# Shaping a nanobody against a Mesonia DUF4286 protein

The target is a DUF4286 family protein from Mesonia. Its binding site combines a helical surface with neighbouring loops, placing hydrophobic side chains close to charged ones.

Target sequence: MFIFNITVNIQEDIQEAWVDWVKHTYMPRMLSLDTFSKAVMTRVLVEEEMGGYTYSIQYTVPNKTKLESFRAKNKNPLGETPMLFKDKFVYFTTELHIIDEQ

Starting nanobody (VHH, 117 residues): QVQLQESGGGLVQPGGSLRLSCAASGSDISGYVVGWYRQAPGKQRELVAAIMSTGLTLYADSVKGRFTISRDNAKNTVYLQMNSLKPEDTAVYYCTAENVPLGLDYWGQGTQVTVSS

Predicted complex (target, then binder):
């Protein structure tokens, strides 16, 4: 079991609209792909000021082959967003291997 | 496959009001993110207001409290009520409709708004 994680920092002025779009459009779209079985969106709690708000969107992937196939096809997973978000967020991705769940 | 037609622009005195309409044809846009953008001569196109498919609204700081975006899904139409208009609001106003999951984005032809004494 693997996690495809997207970490996003979003500007304050569009944060509410961005969260709304992710919850109601982006996450459902990603789950409609055969790749992912679960999605969790979290807000990253930070003590220092970095500007904006930071979120994590974590998608569960059943095996590495599906993860690699998705990554090869989707080099910019947030490359297609509504124009109102243009230049208002930055992101990076990380890939995690689930070692244990209890 | 979606066509957007703006209407309601024109010449108005400072402090006046206009209501822009963006009527969609070809497909239902109730699931789309709809935005109003404007472009003044020699300036970059800028977001004025947007309405999400959920009904959540967003406004540029320069228009907050003066402009109101609304959606009438039964008429497949989005409105921009513009009150307390200023000369700085003079621009061509464009309606957009986006369904990003389908890779679809559409623009109207634009409507001129001129605020002048």
């Amino acid at each position: 079991m693997f996690i495809f994680n997207i970490t996003v920092n979003i500007q304050e002025d569009i944060q509410e609209a961005w969260v709304d779009w992710v919850k109601h459009t982006y996450m459902p779209r990603m789950l409609s792909l055969d790749t992912f079985s679960k999605a969790v969106m979290t807000r990253v709690l930070v003590e220092e000021e970095m500007g904006g708000y930071t979120y994590s969107i974590q998608y569960t992937v059943p095996n590495k082959t599906k993860l690699e196939s998705f990554r090869a096809k989707n080099k910019n997973p947030l490359g297609e967003t509504p124009m109102l978000f243009k230049d208002k967020f930055v992101y990076f991705t990380t890939e995690l291997h689930i070692i244990d769940e209890q | 496959q979606v066509q957007l037609q703006e209407s309601g622009g024109g010449l108005v005195q400072p402090g006046g009001s206009l209501r822009l309409s963006c009527a969609a044809s070809g497909s239902d846009i109730s699931g789309y993110v709809v935005g109003w953008y404007r472009q003044a001569p020699g300036k970059q196109r800028e977001l004025v207001a947007a309405i999400m498919s959920t009904g959540l609204t967003l406004y540029a700081d320069s228009v907050k409290g003066r402009f109101t975006i609304s959606r009438d899904n039964a008429k497949n139409t989005v409105y921009l009520q513009m009150n307390s208009l200023k000369p700085e609001d003079t621009a061509v106003y464009y309606c957009t409709a986006e369904n990003v999951p389908l890779g679809l984005d559409y623009w109207g032809q634009g409507t001129q708004v001129t605020v002048s004494s």

None of these binders has been made or assayed, so all structures and binding effects are computed. Numbering runs sequentially along each chain, without an antibody scheme. Residues belong to the binder unless marked as the target's.

Initially, CDR2 lies along target I14, E16, A17, D20, W21 and H24. CDR3 reaches from target W21, T25 and R29 to the target's E80–M83 stretch, while CDR1 and the framework cover target P82, M83 and L84. Each variant is built on the best design so far and compared with it.

## The CDRs along the helical surface

What does P101N do in CDR3?

Prediction: The substitution is predicted to be beneficial and is kept. Proline rests against target T25 and R29, whereas asparagine keeps only the arginine contact. A polar, less rigid residue may suit this spot, though the contacts alone do not explain the gain.

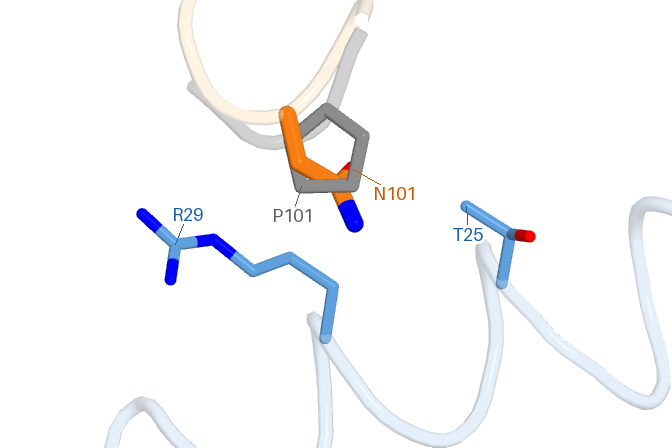
P101N beside target T25 and R29, with the old side chain gray, the new one orange and target residues blue. Throughout, dashed lines are the polar contacts of just the one model drawn; the discussion ignores those that don't recur across predictions.

How does M52N+L58F in CDR2 fare?

Prediction: This variant is a far poorer predicted binder and is dropped. Beforehand, M52 lies against target W21, and L58 grazes target D13, A17 and L84. The variant cannot be placed reliably, so its contacts are unknown. Asparagine may be a poor partner for the tryptophan, or phenylalanine may crowd its surroundings.

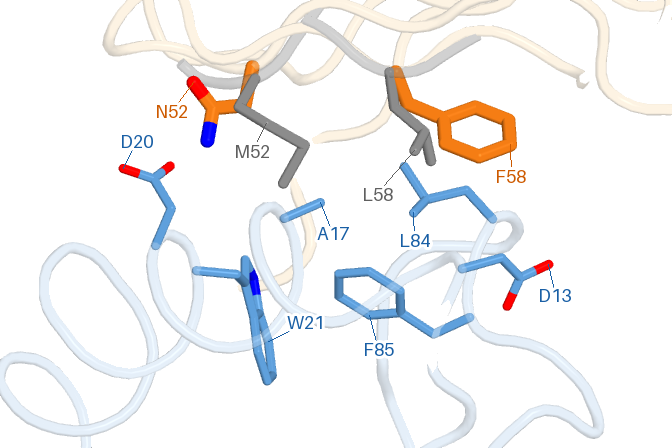
M52N+L58F laid onto the earlier pose, with target D13, A17, D20, W21, L84 and F85.

What follows from V33I+S53P, in CDR1 and CDR2?

Prediction: The pair is predicted to improve binding, and both substitutions carry forward. Isoleucine keeps valine's contact with target P82 and also reaches target L84. S53 only skims target T25, and proline has no lasting contact.

Elsewhere, A50 meets target L84 and E98 hydrogen-bonds to that leucine's backbone. V100 trades target E80 and T81 for target W21, and N101 eases away from target R29. Isoleucine's extra carbon may fill a hydrophobic gap, while proline may stiffen CDR2.

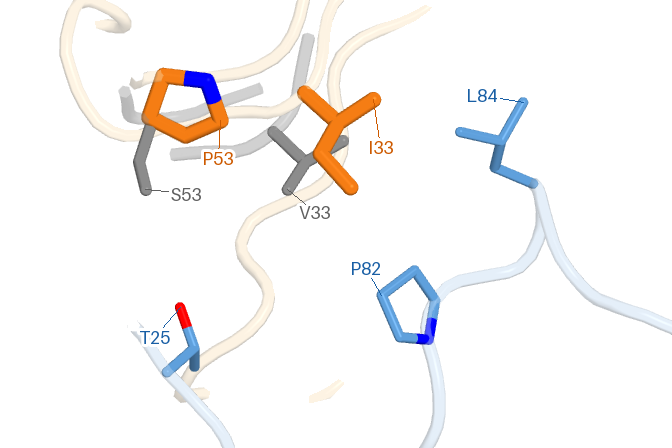
V33I+S53P with target T25, P82 and L84.

## Position 56 and the loops facing target P82

What happens with L56F+E98W, in CDR2 and CDR3?

Prediction: By the model, the variant is much less likely to bind, and it is set aside. L56 had been lying across target E16, A17 and D20. E98 had touched target P82 and M83 and hydrogen-bonded to the backbone of target M83 and L84. No dependable arrangement emerges afterwards. Tryptophan cannot accept hydrogen bonds as glutamate does, and either new ring could be too bulky.

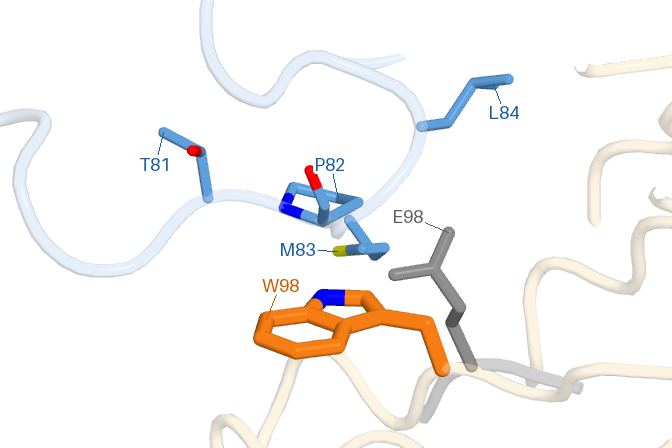
E98W with target T81, P82, M83 and L84.

How does the interface respond to I33T+L56D?

Prediction: The pair is predicted to be strongly deleterious and is discarded. I33 covers target P82 and L84 before the change, and L56 covers target E16, A17 and D20. The variant's placement is uncertain. Threonine offers less hydrophobic surface, and aspartate would plausibly be repelled by the target's acidic side chains.

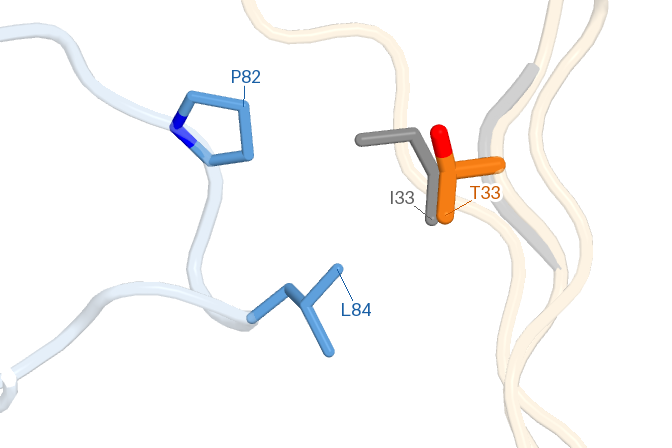
I33T superimposed on the earlier pose, with target P82 and L84.

What is the effect of L56Y+N101S?

Prediction: Binding is predicted to be severely impaired, so neither substitution stays. Tyrosine retains leucine's contacts with target E16, A17 and D20, even adding a hydrogen bond to target E16. Serine, like asparagine, only brushes target T25 and R29. However, M52 loses target A17, and V100 exchanges target W21 for target T81. The larger ring may displace nearby packing, though its effect cannot be separated from serine's.

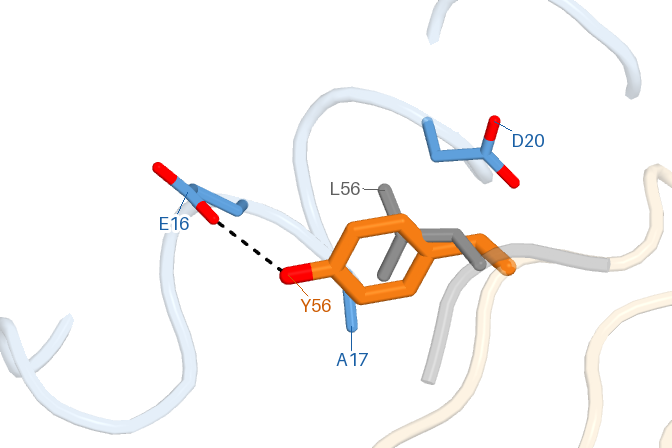
L56Y beside target E16, A17 and D20.

Where does L56V+V100F lead?

Prediction: This is a better predicted binder and becomes the best design so far. Valine at 56 still covers target E16, A17 and D20. In CDR3, F100 keeps the contact with target W21 and the hydrogen bond from its own backbone to target R29. It leaves target T25 but now lies against target R29, E80, T81 and P82.

The ring plausibly helps by bridging the target's helix and loop. The pair comes out ahead even though Y37 loses target M83, A50 loses target L84, and E98 loses its hydrogen bond to that leucine.

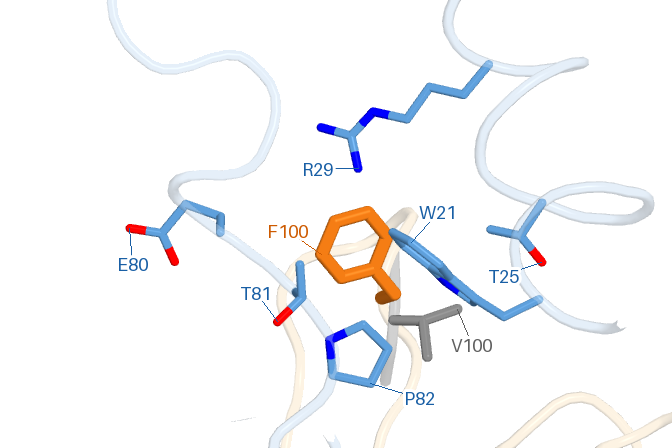
V100F among target W21, T25, R29, E80, T81 and P82.

## Around target W21 and the M83 backbone

What does M52E do on its own?

Prediction: It is predicted to be highly deleterious, so methionine remains. M52 touches target A17 and W21. Glutamate keeps the alanine contact, loses the tryptophan and brings a negative charge close to target D20. Lost hydrophobic packing and repulsion probably outweigh a regained contact between A50 and target L84.

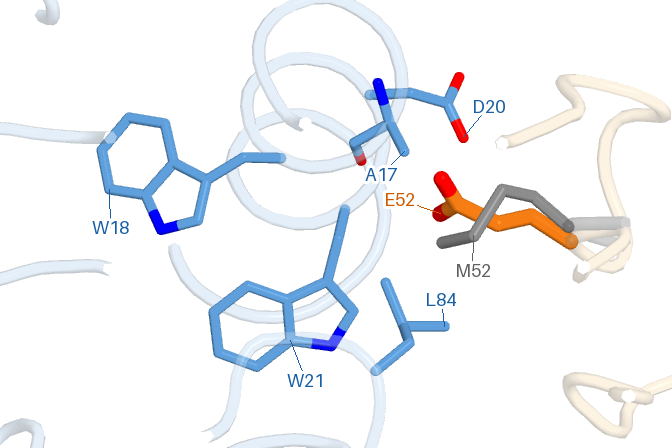
M52E with target A17, W18, D20, W21 and L84.

And what of E98F alone?

Prediction: The result is a much poorer predicted binder and is not retained. Glutamate contacts target P82 and M83 and hydrogen-bonds to the latter's backbone. Phenylalanine sits against target T81 and P82 without that bond, while F100 loses those same residues and M52 loses target W21.

New contacts do not compensate: I33 with target W21, F100 with target T25, and a hydrogen bond from Y37 to the target L84 backbone. Glutamate's hydrogen bond may therefore help hold CDR3 in position.

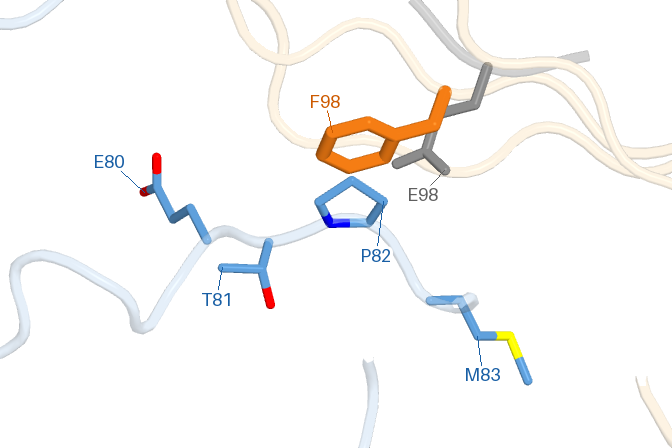
E98F beside target E80, T81, P82 and M83.

How does E98V+D105M in CDR3 turn out?

Prediction: The model makes this variant far less likely to bind, and it is dropped. Valine cannot reproduce E98's hydrogen bond to the target M83 backbone, while methionine replaces an aspartate that hardly reaches that residue. With no trustworthy structure for the complex, the missing bond is only a plausible cause.

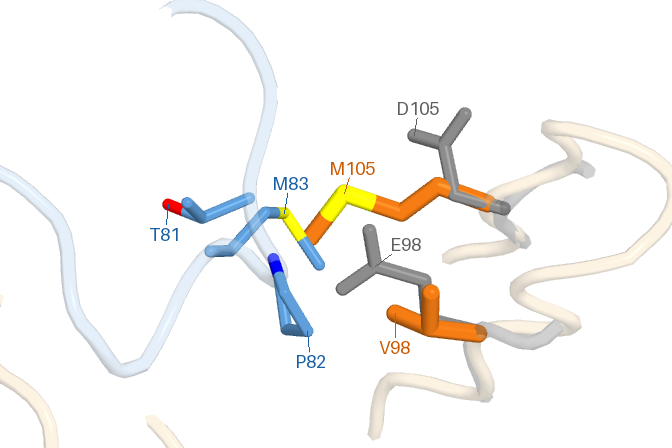
E98V+D105M overlaid on the earlier pose, with target T81, P82 and M83.

## The hydrophobic surface at target I14, M83 and L84

What comes of L58A+D105L, in CDR2 and CDR3?

Prediction: Together they are predicted to be beneficial, and both join the best design so far. Alanine keeps L58's contact with target I14 but gives up target A17. L105 settles against target M83, which aspartate scarcely reached, and leucine is probably the more suitable neighbour for that nonpolar side chain.

Y37 also regains target M83, and N101 hydrogen-bonds to target R29. Meanwhile, framework D61 approaches the like-charged target D13, and E98 loses its packing against target M83 while keeping the hydrogen bond.

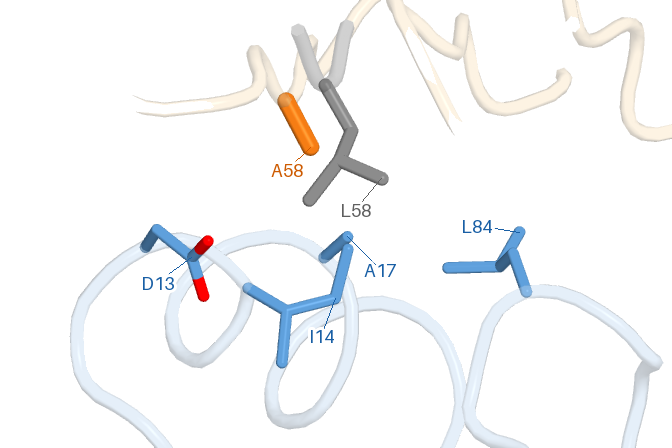
L58A with target D13, I14, A17 and L84.

How does CDR2 take A50D+V56M?

Prediction: The pair is predicted to impair binding greatly and is discarded. A50 sits just at the edge of target L84, and V56 rests on target E16 and D20. The variant has no reliable placement. Burying a charge beside the target's leucine could be costly, although the longer methionine may contribute.

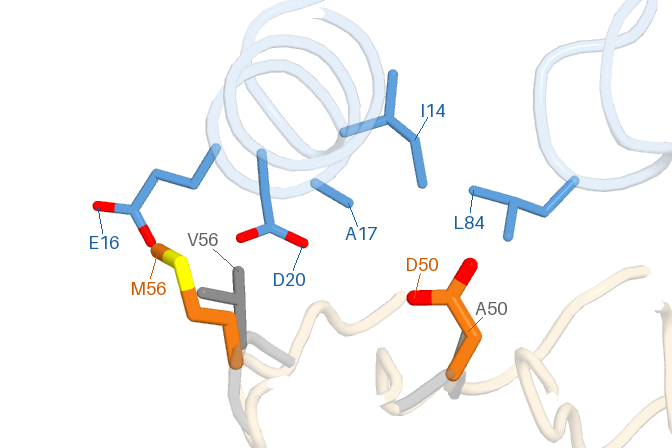
A50D+V56M laid onto the earlier pose, with target I14, E16, A17, D20 and L84.

What does T96F do at the base of CDR3?

Prediction: It is predicted to be roughly neutral, so threonine stays. Both side chains contact target M83, and the ring finds no new partner, suggesting that extra bulk adds little here.

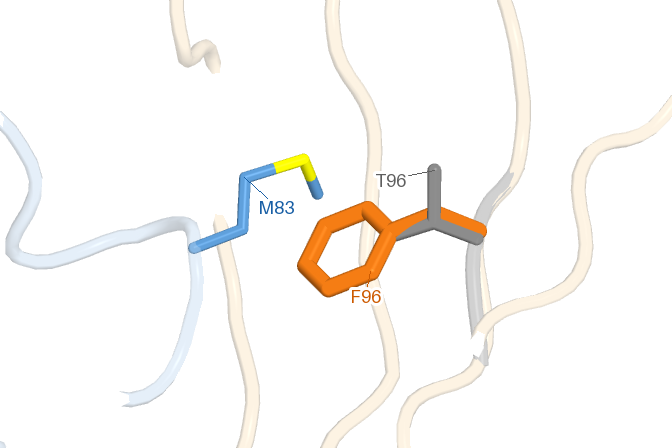
T96F beside target M83.

## CDR3 and the target's E80–L84 stretch

What results from I33V+F100R?

Prediction: This variant is a far poorer predicted binder and is set aside. Valine only grazes target P82 and L84, which isoleucine covers. Arginine retains target E80, T81 and P82, adding a salt bridge to the glutamate and a hydrogen bond to the threonine's backbone, but it loses target W21 and R29. Although A50 also regains target L84, the new interactions apparently cannot replace the lost packing.

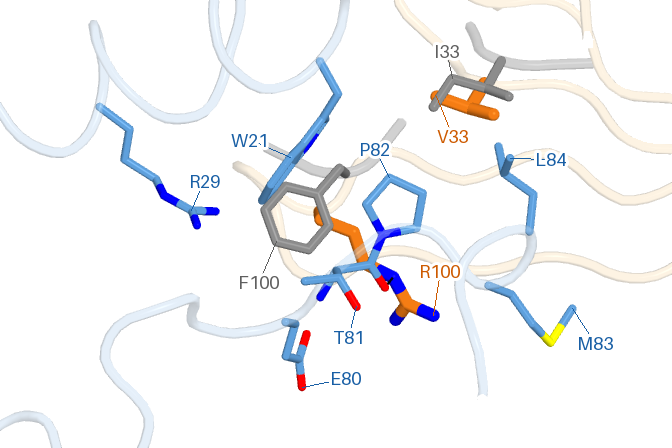
I33V+F100R with target W21, R29 and E80 through L84.

How does Y59L+E98L compare?

Prediction: It is much less likely to bind, by the model, and is not kept. Y59 in CDR2 only skims target D13, whereas E98 touches target P82 and hydrogen-bonds to the target M83 backbone. The new contacts cannot be assigned with confidence. Losing glutamate's bond would fit the other variants at 98, though Y59L may also matter.

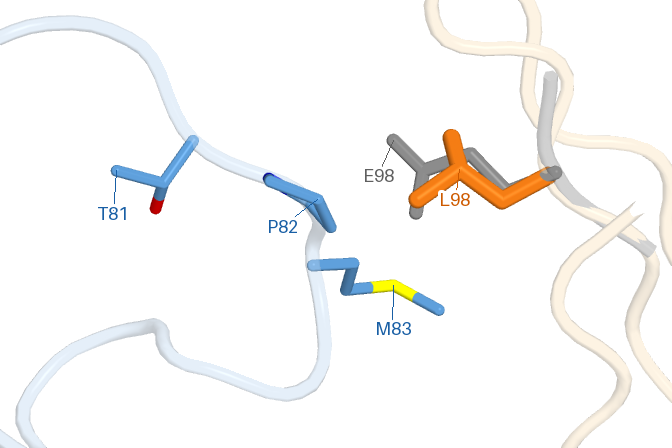
E98L superimposed on the earlier pose, with target T81, P82 and M83.

What changes with L105F?

Prediction: Predicted binding is about the same, and leucine remains. Phenylalanine likewise rests on target M83. A50 gains target L84 as I33 loses it, and Y37 and T96 both lose target M83. The ring seems to redistribute packing without improving it.

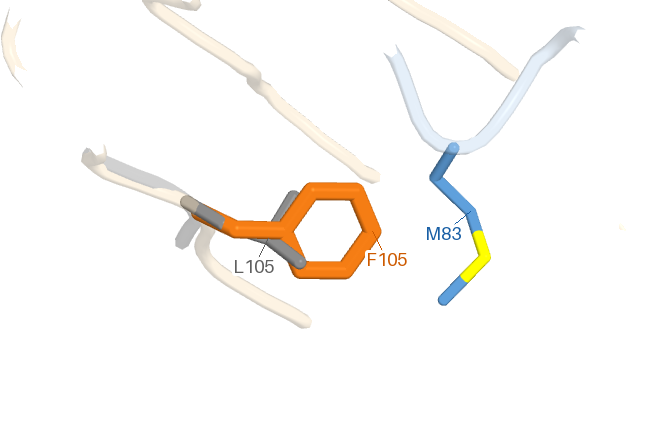
L105F beside target M83.

## The whole interface

The best design overall carries V33I+S53P+L56V+L58A+V100F+P101N+D105L. It is a far better predicted binder than the starting nanobody, and its interface is modelled with confidence.

Final sequence: QVQLQESGGGLVQPGGSLRLSCAASGSDISGYIVGWYRQAPGKQRELVAAIMPTGVTAYADSVKGRFTISRDNAKNTVYLQMNSLKPEDTAVYYCTAENFNLGLLYWGQGTQVTVSS

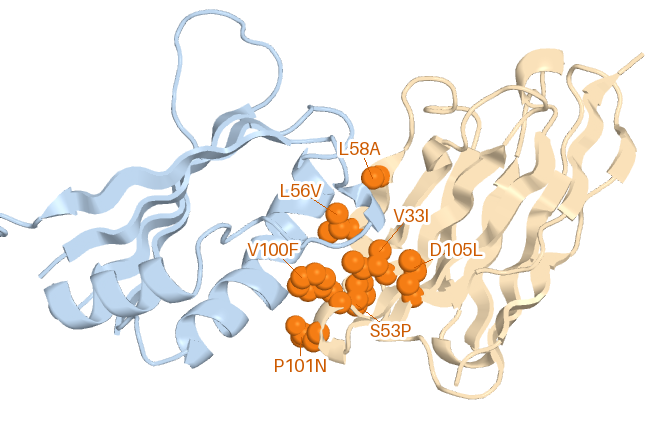
The final complex, with the target pale blue, the binder pale orange and side chains that differ from the start as orange spheres.

The predictions favor hydrophobic cover for target P82, M83 and L84, supplied by I33 and L105 alongside T96 and framework Y37, L47 and W107. Enlarging 96 or 105 to phenylalanine brings no clear predicted gain. Beside this patch, they favor glutamate at 98, whose hydrogen bond to the target backbone appears more valuable than extra hydrophobic bulk.

On the helical side, they favor methionine at 52 against target W21 and an aromatic ring at 100 spanning helix and loop. Polar residues complete this surface, with N101 bonding to target R29 and the unchanged T54 to target D20. Compact nonpolar side chains suffice at 56 and 58. The preferences at 33, 53, 56, 58 and 100, and for leucine over aspartate at 105, are less certain because they rest on paired substitutions.

The predictions argue most directly against an acidic residue at 52, near target D20, and a hydrophobic replacement for E98. Paired variants also caution against aspartate at 50 or 56, aromatic rings at 56, and trading the packing of F100 for a salt bridge.